Target, a putative pterin-4-alpha-carbinolamine dehydratase from Nonomuraea: MWTQHDNEIRRTVEAPDFLTAIRIVDEIAVEAERLNHHPDIDIRWRKLHLVLTTHDAGGLTDLDYRLAEIIDGIAAKHGA

Starting nanobody, numbered sequentially rather than by an antibody scheme: QVQLVESGGGPVEAGGSLRLSCAASGRTEGLFAMAWFRQAPGKEREFLSVLYWKIGVISIADSVKGRFTMSRDPAKITVYLQMNGLKPEDTAVYYCAAKDTYSLSDYRRPSGPYDWGQGTQVTVSS

This is the structural model for those sequences.
Amino acid sequence: MWTQHDNEIRRTVEAPDFLTAIRIVDEIAVEAERLNHHPDIDIRWRKLHLVLTTHDAGGLTDLDYRLAEIIDGIAAKHGA
Amino acid sequence: QVQLVESGGGPVEAGGSLRLSCAASGRTEGLFAMAWFRQAPGKEREFLSVLYWKIGVISIADSVKGRFTMSRDPAKITVYLQMNGLKPEDTAVYYCAAKDTYSLSDYRRPSGPYDWGQGTQVTVSS
């Protein structure tokens, strides 16, 4: 699901359709703003390519893994 | 909050293998991460590996990569440290550690406190 690549973790979320992909992005955005920590999000139709890292730290922190956990919950809620 | 019990330590000959276990109990609903550390006499506690519980990602320190691996049993809420090719310099007390989600209340600071087990002694003879 999430894989580590040097100083970041990555996941692709595949939604059932494009509208659901956008809903997932919107819910992620709410949580990212709450944490003041934001993923890179690349939207390819119903696929979301997500990247997490902590730029200030020059690598991965617990905040990245915490947000990854939250994202997994959001994706699961929407059947992804 | 989380109680941790390590086991599987003991004496081993150089080149040998050991598998350490750490069972978590108590309030495990918020379990965020479980980790292995070690401390040799007169040295600072050294990070070895961490498993982020819900997402399943494992990170292993470069110093032991290739020799040590980490795994889990979700049903027993237990993590393992498989140690192969043991050397006398691996002699240390090995500690299991855990963080829960509630220990991350300050998301802007990456350091949260670990809950620590009692440790298990590994002694590698030459």

The site centred on a helical stretch of the target bearing Asp62, Leu63, Tyr65, Arg66, Ala68 and Glu69, with Trp2, Gln4, Ile9 and Leu35 nearby. All structures and binding outcomes here were computed, and none was measured. Each variant was built on and compared with the reference, meaning the best design up to that point.

The first variant was Y52M in the binder's CDR2, where Tyr52 had hydrogen-bonded to target Asp62 and rested against Tyr65. It was predicted to boost binding and became the reference. Met52 kept only the Tyr65 contact, but the nanobody shifted: its Tyr102 settled against Asp62, Leu63 and Arg66, while its Thr101 left Arg66. The flexible methionine probably allowed a better overall seating, worth more than the lost hydrogen bond.

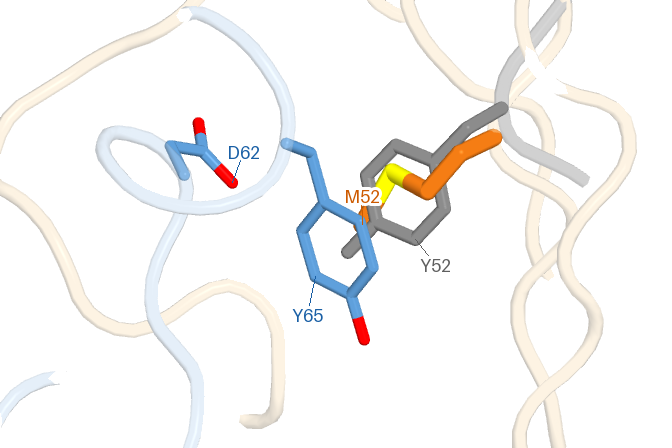
Y52M beside target Asp62 and Tyr65, with the old side chain in gray, the new one in orange and target residues in blue. Here and below, any dashes link polar atoms that lie close in one sampled model; some don't hold up in repeat predictions, and the text doesn't count them.

Y107N replaced a CDR3 tyrosine that now lay against target Thr61 and Tyr65 and hydrogen-bonded to the latter. Predicted affinity fell sharply. Asn107 bonded to the Leu35 backbone and touched Leu63 in a shifted pose that cost binder Tyr102 its contacts. A small amide apparently could not substitute for the ring.

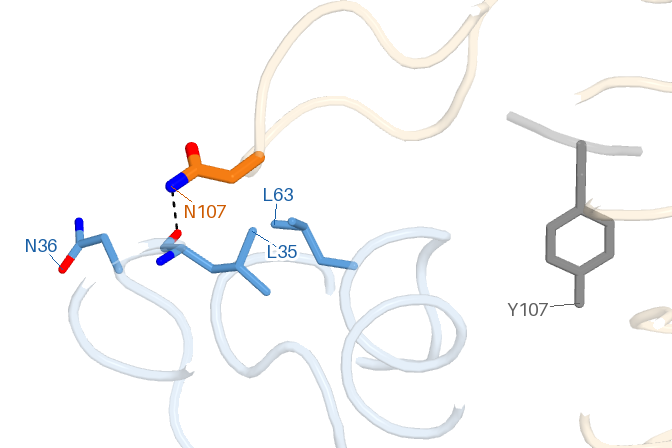
Y107N near target Leu35, Asn36 and Leu63, with the old binder laid onto the new pose.

Y107G removed that same side chain, the partner of target Thr61 and Tyr65, altogether. This was computed to be strongly unfavorable. Gly107 had no lasting contact, the pose moved, and binder Tyr102 again came away. Both results suggested that Tyr107 helped position the whole loop.

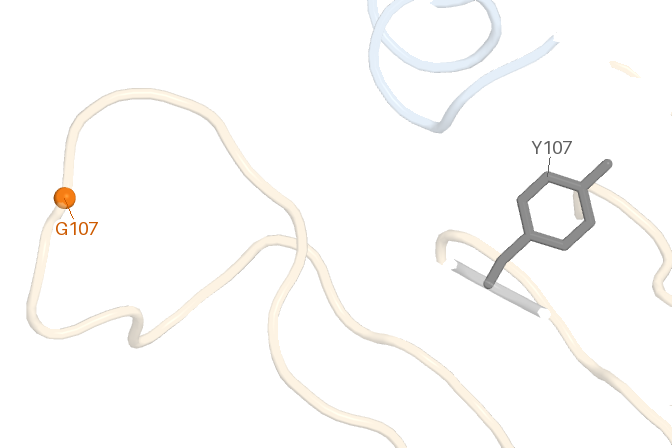
Y107G, with the old binder laid onto the new pose and no target residue close enough to draw.

Next came V57L, S59L and S103Y together. In CDR2, Val57 had touched target Trp2 and Tyr65, and Ser59 had hydrogen-bonded to Gln4; in CDR3, the Ser103 backbone had bonded to Asp62. The combination was predicted to destabilize the complex greatly. Leu57 touched only Tyr65, Leu59 lay against Gln4 and Tyr65 without the hydrogen bond, and Tyr103 kept the backbone bond. Binder Ile55 also lost Tyr65, and Tyr107 lost Thr61. The added bulk may have disturbed the fit, but no single change could be blamed.

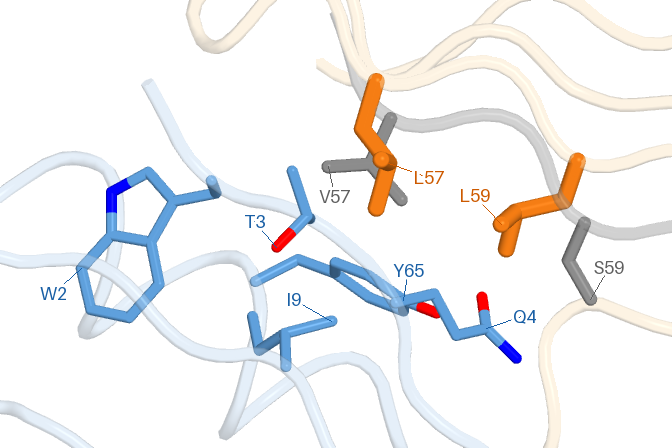
V57L and S59L near target Trp2, Gln4, Ile9 and Tyr65.

Another variant combined F32Y, V57H and S103V. Phe32 in CDR1 had spanned target Asp62, Tyr65, Arg66 and Glu69, Val57 had met Trp2 and Tyr65, and Ser103 had supplied the backbone bond to Asp62. Predicted affinity fell steeply. The complex could not be modelled reliably, leaving the new contacts and the cause unknown.

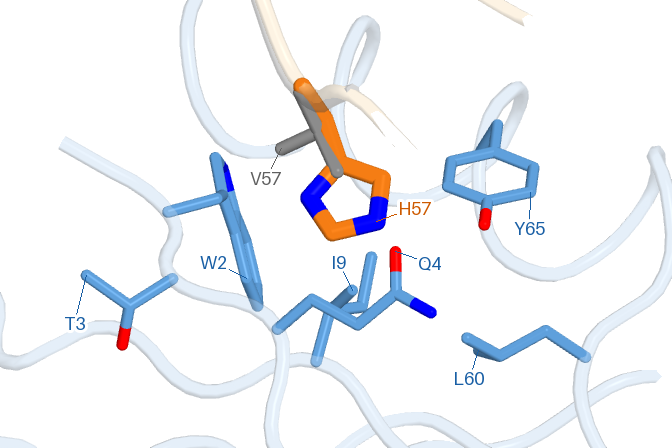
V57H near target Trp2, Ile9 and Tyr65, with the variant laid onto the earlier design's pose.

I55L, I58V and S103E followed. Ile55 in CDR2 had nestled against target Trp2, Tyr65, Ala68 and Glu69, Ile58 had only grazed Gln4, and Ser103 had bonded to Asp62. These changes were predicted to diminish binding greatly. Leu55 lost Trp2, Val58 still grazed Gln4, and Glu103 lost the backbone bond. Binder Phe32 left Arg66, and Tyr102 left Asp62 and Leu63. An acid beside Asp62 was a plausible, though unisolated, cause.

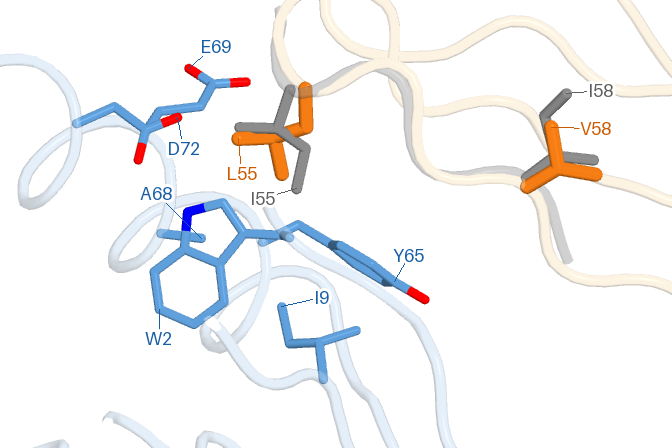
I55L and I58V near target Trp2, Tyr65, Ala68 and Glu69.

S103K altered only the serine whose backbone bonded to target Asp62. It was computed to be highly unfavorable. Despite its complementary charge, Lys103 hardly reached Asp62, and the bond disappeared. Since variants carrying tyrosine, valine or glutamate here had also fared poorly, the loop may have needed a small residue more than any particular charge.

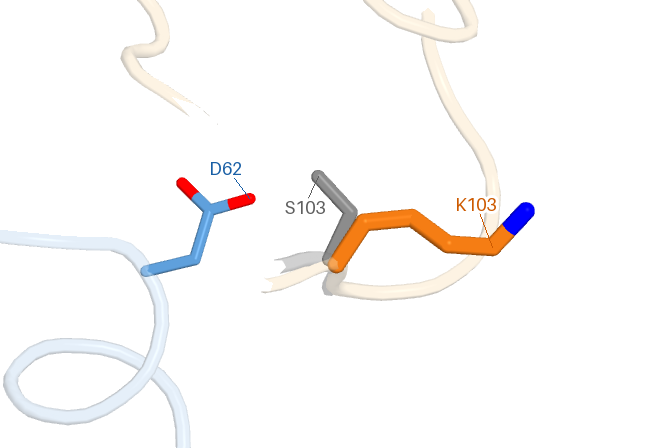
S103K beside target Asp62.

F32L exchanged the ring lying across target Asp62, Tyr65, Arg66 and Glu69 for a branched side chain. Predicted affinity dropped a long way, and no trustworthy binding mode emerged. Leucine is also hydrophobic, so the flat, broad shape of phenylalanine probably mattered.

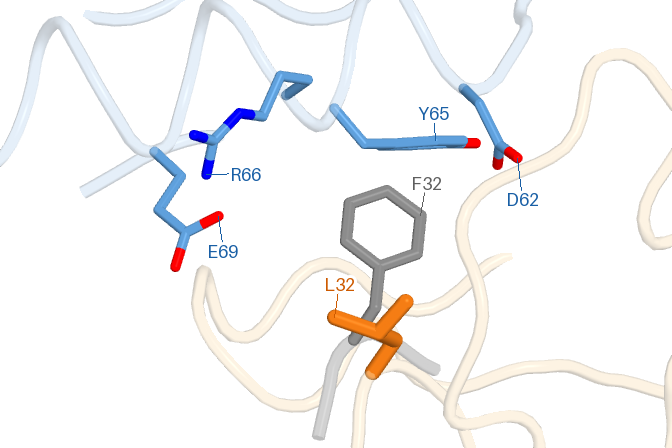
F32L among target Asp62, Tyr65, Arg66 and Glu69.

K99Y replaced the CDR3 lysine that formed a salt bridge with target Asp62. It was predicted to destabilize the complex severely. The nanobody's placement became uncertain, but losing the positive partner of that carboxylate was a likely reason.

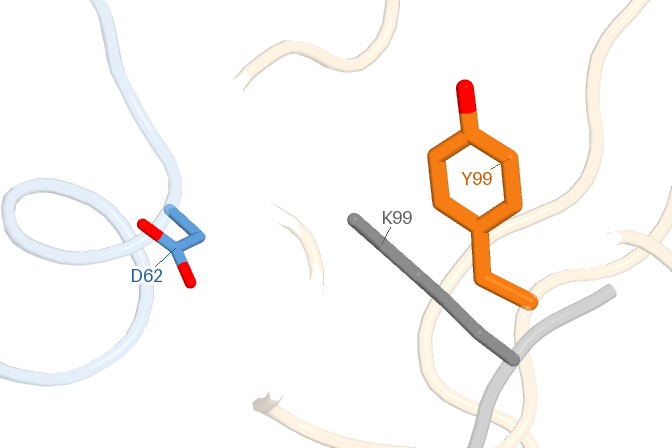
K99Y beside target Asp62.

F32M, S59N and R108I were then made together. Phe32 had covered the target helix, Ser59 had hydrogen-bonded to Gln4, and Arg108 in CDR3 had bonded to the Leu60 backbone. The set was predicted to diminish binding heavily and gave no dependable pose. Loss of the ring would fit the F32L result, though either other change could have contributed.

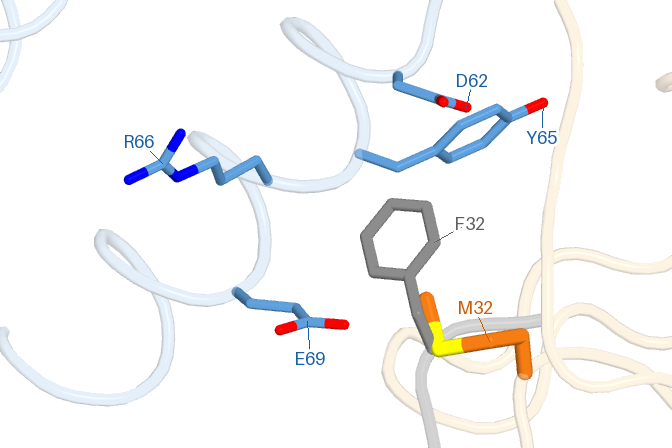
F32M among target Asp62, Tyr65, Arg66 and Glu69.

V57L alone lengthened the side chain touching target Trp2 and Tyr65. Predicted affinity rose, and this variant became the reference. Leu57 kept both partners and reached Ile9, while binder Tyr102 gained Leu35 and Ile55 lost Trp2. The extra carbon probably filled this hydrophobic patch better. The earlier loss with V57L therefore seemed to stem from S59L, S103Y or the combination.

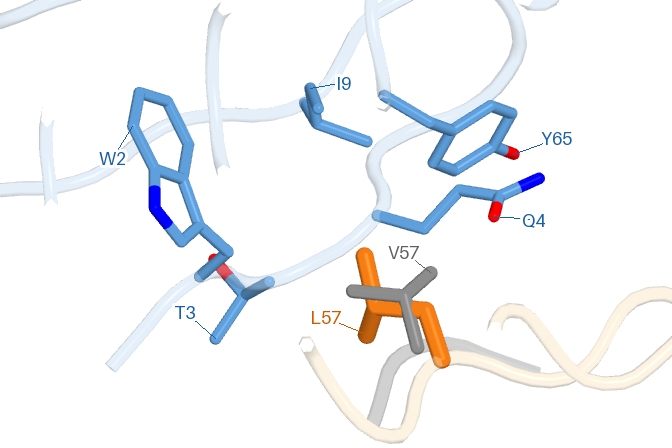
V57L near target Trp2, Ile9 and Tyr65.

The next variant carried L57I, S59Y and Y102R. Leu57 had touched target Trp2, Ile9 and Tyr65, Ser59 had bonded to Gln4, and Tyr102 in CDR3 had lain against Leu35, Asp62, Leu63 and Arg66. The result was computed to be very unfavorable. Ile57 kept the same partners, but neither Tyr59 nor Arg102 held on to the target. The pose shifted and CDR3 lost further contacts, including the Ser103 backbone bond. Arginine may have been a poor match for Arg66 and the leucines, although it was not tested alone.

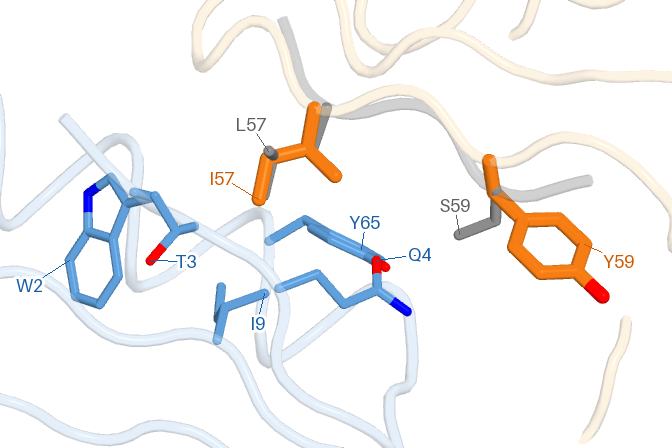
L57I and S59Y near target Trp2, Gln4, Ile9 and Tyr65.

R109K changed a CDR3 residue with no persistent target contact. Predicted affinity was essentially unchanged, and the reference stayed. Lys109 likewise stood clear of the target, as might be expected of a charge-preserving swap outside the interface.

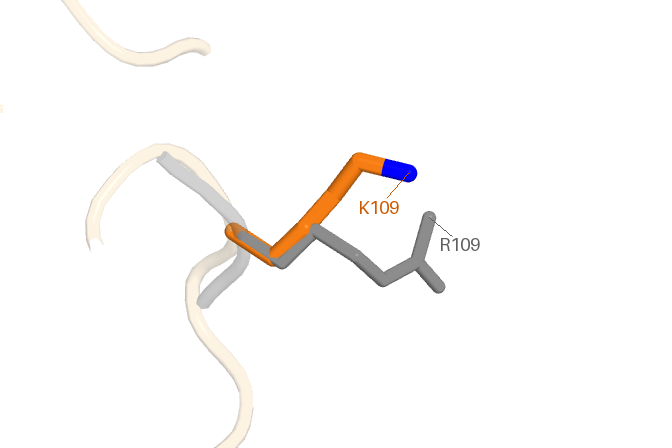
R109K, with no target residue close enough to draw.

K54R, L57V and S103Y came as a set. Lys54 in CDR2 had leaned on target Glu69, Leu57 had filled the patch by Trp2, Ile9 and Tyr65, and Ser103 had bonded to Asp62. They were predicted to destabilize the complex greatly, with no reliable pose to inspect. Undoing V57L and enlarging position 103 were both suspects, so Arg54 could not be judged.

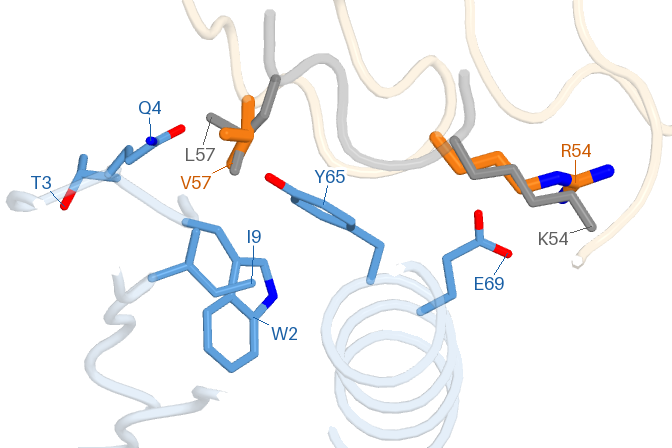
L57V and K54R near target Trp2, Ile9, Tyr65 and Glu69.

F32N, I55L and L104V altered all three CDRs. Phe32 had spanned the target helix, Ile55 had touched Tyr65, Ala68 and Glu69, and Leu104 had rested on Leu63. Predicted affinity fell drastically, and the binding geometry was unresolved. Trading the ring for a small polar group was a likely contributor, though the changes were not separated.

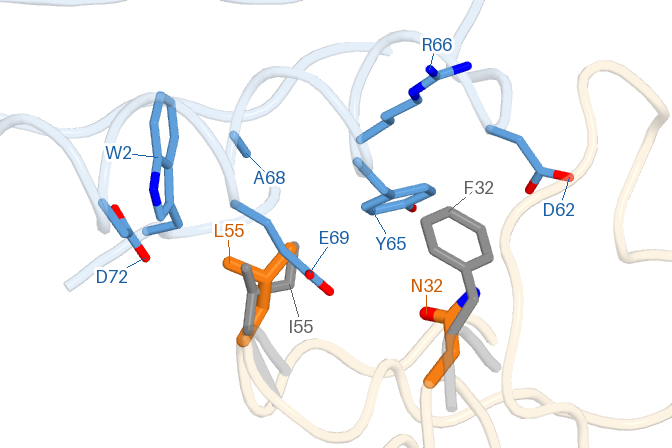
I55L and F32N near target Asp62, Tyr65, Arg66 and Glu69.

T101S trimmed a CDR3 residue that only brushed target Asp62. It was computed to be about neutral and was not carried forward. Ser101 brushed Asp62 in the same way, suggesting that the methyl group did little.

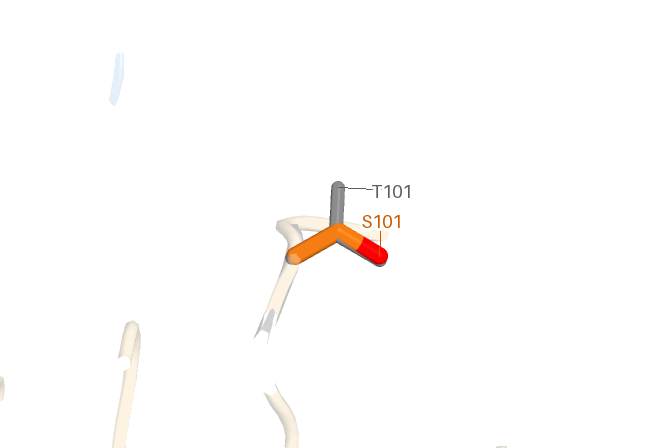
T101S, with no target residue close enough to draw.

I55L was also combined with D100L and T101E. Ile55 had touched target Tyr65, Ala68 and Glu69, while in CDR3 Asp100 had no stable contact and Thr101 brushed Asp62. This variant was predicted to boost binding and became the reference. Leu55 kept the same partners, Leu100 stayed off the target, and Glu101 remained marginal. The contacts did not explain the gain, and no one change could take the credit.

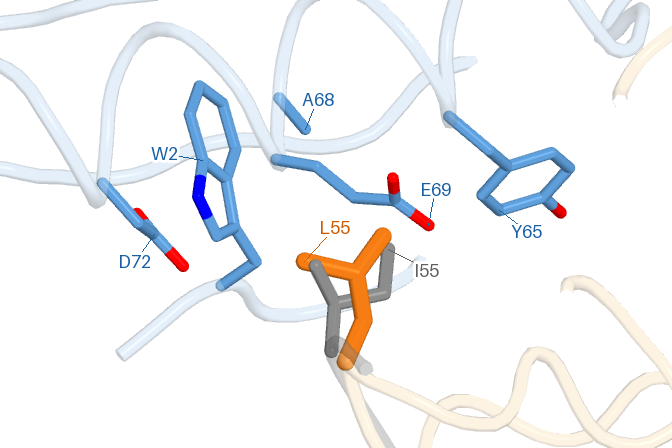
I55L near target Trp2, Tyr65, Ala68 and Glu69.

That variant, carrying Y52M, I55L, V57L, D100L and T101E, was the best overall, with a confidently modelled interface and predicted affinity far above the start.

Final nanobody: QVQLVESGGGPVEAGGSLRLSCAASGRTEGLFAMAWFRQAPGKEREFLSVLMWKLGLISIADSVKGRFTMSRDPAKITVYLQMNGLKPEDTAVYYCAAKLEYSLSDYRRPSGPYDWGQGTQVTVSS

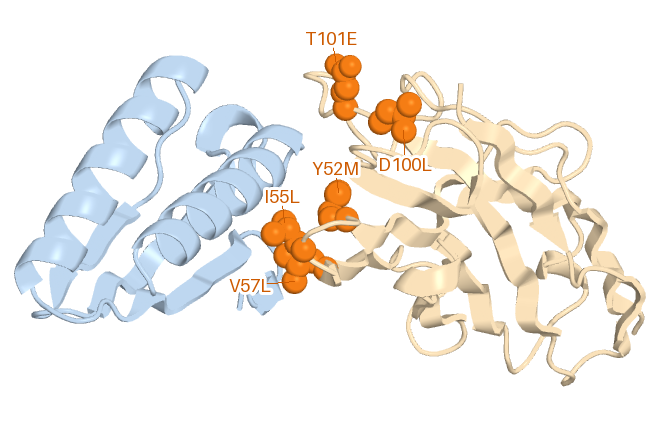
The final complex, with the target pale blue, the binder pale orange and side chains that differ from the start as orange spheres.

Taken together, the predictions favored surrounding target Tyr65 with nonpolar and aromatic side chains: binder Phe32 across the helix, Met52, leucine or isoleucine at 55, Tyr107, and Leu57 reaching toward Trp2 and Ile9. At target Asp62 they favored a salt bridge from Lys99 and a backbone hydrogen bond from a small Ser103. The best design also kept Tyr102 and Leu104 against Leu63, Ser59 bonded to Gln4, and Lys54 against Glu69 despite the nearby like charge of Arg66, though none of these was tested alone. Positions 101 and 109 tolerated conservative changes. The predictions argued against replacing Phe32 or Tyr107 with smaller residues, removing the charge at 99, or enlarging Ser103.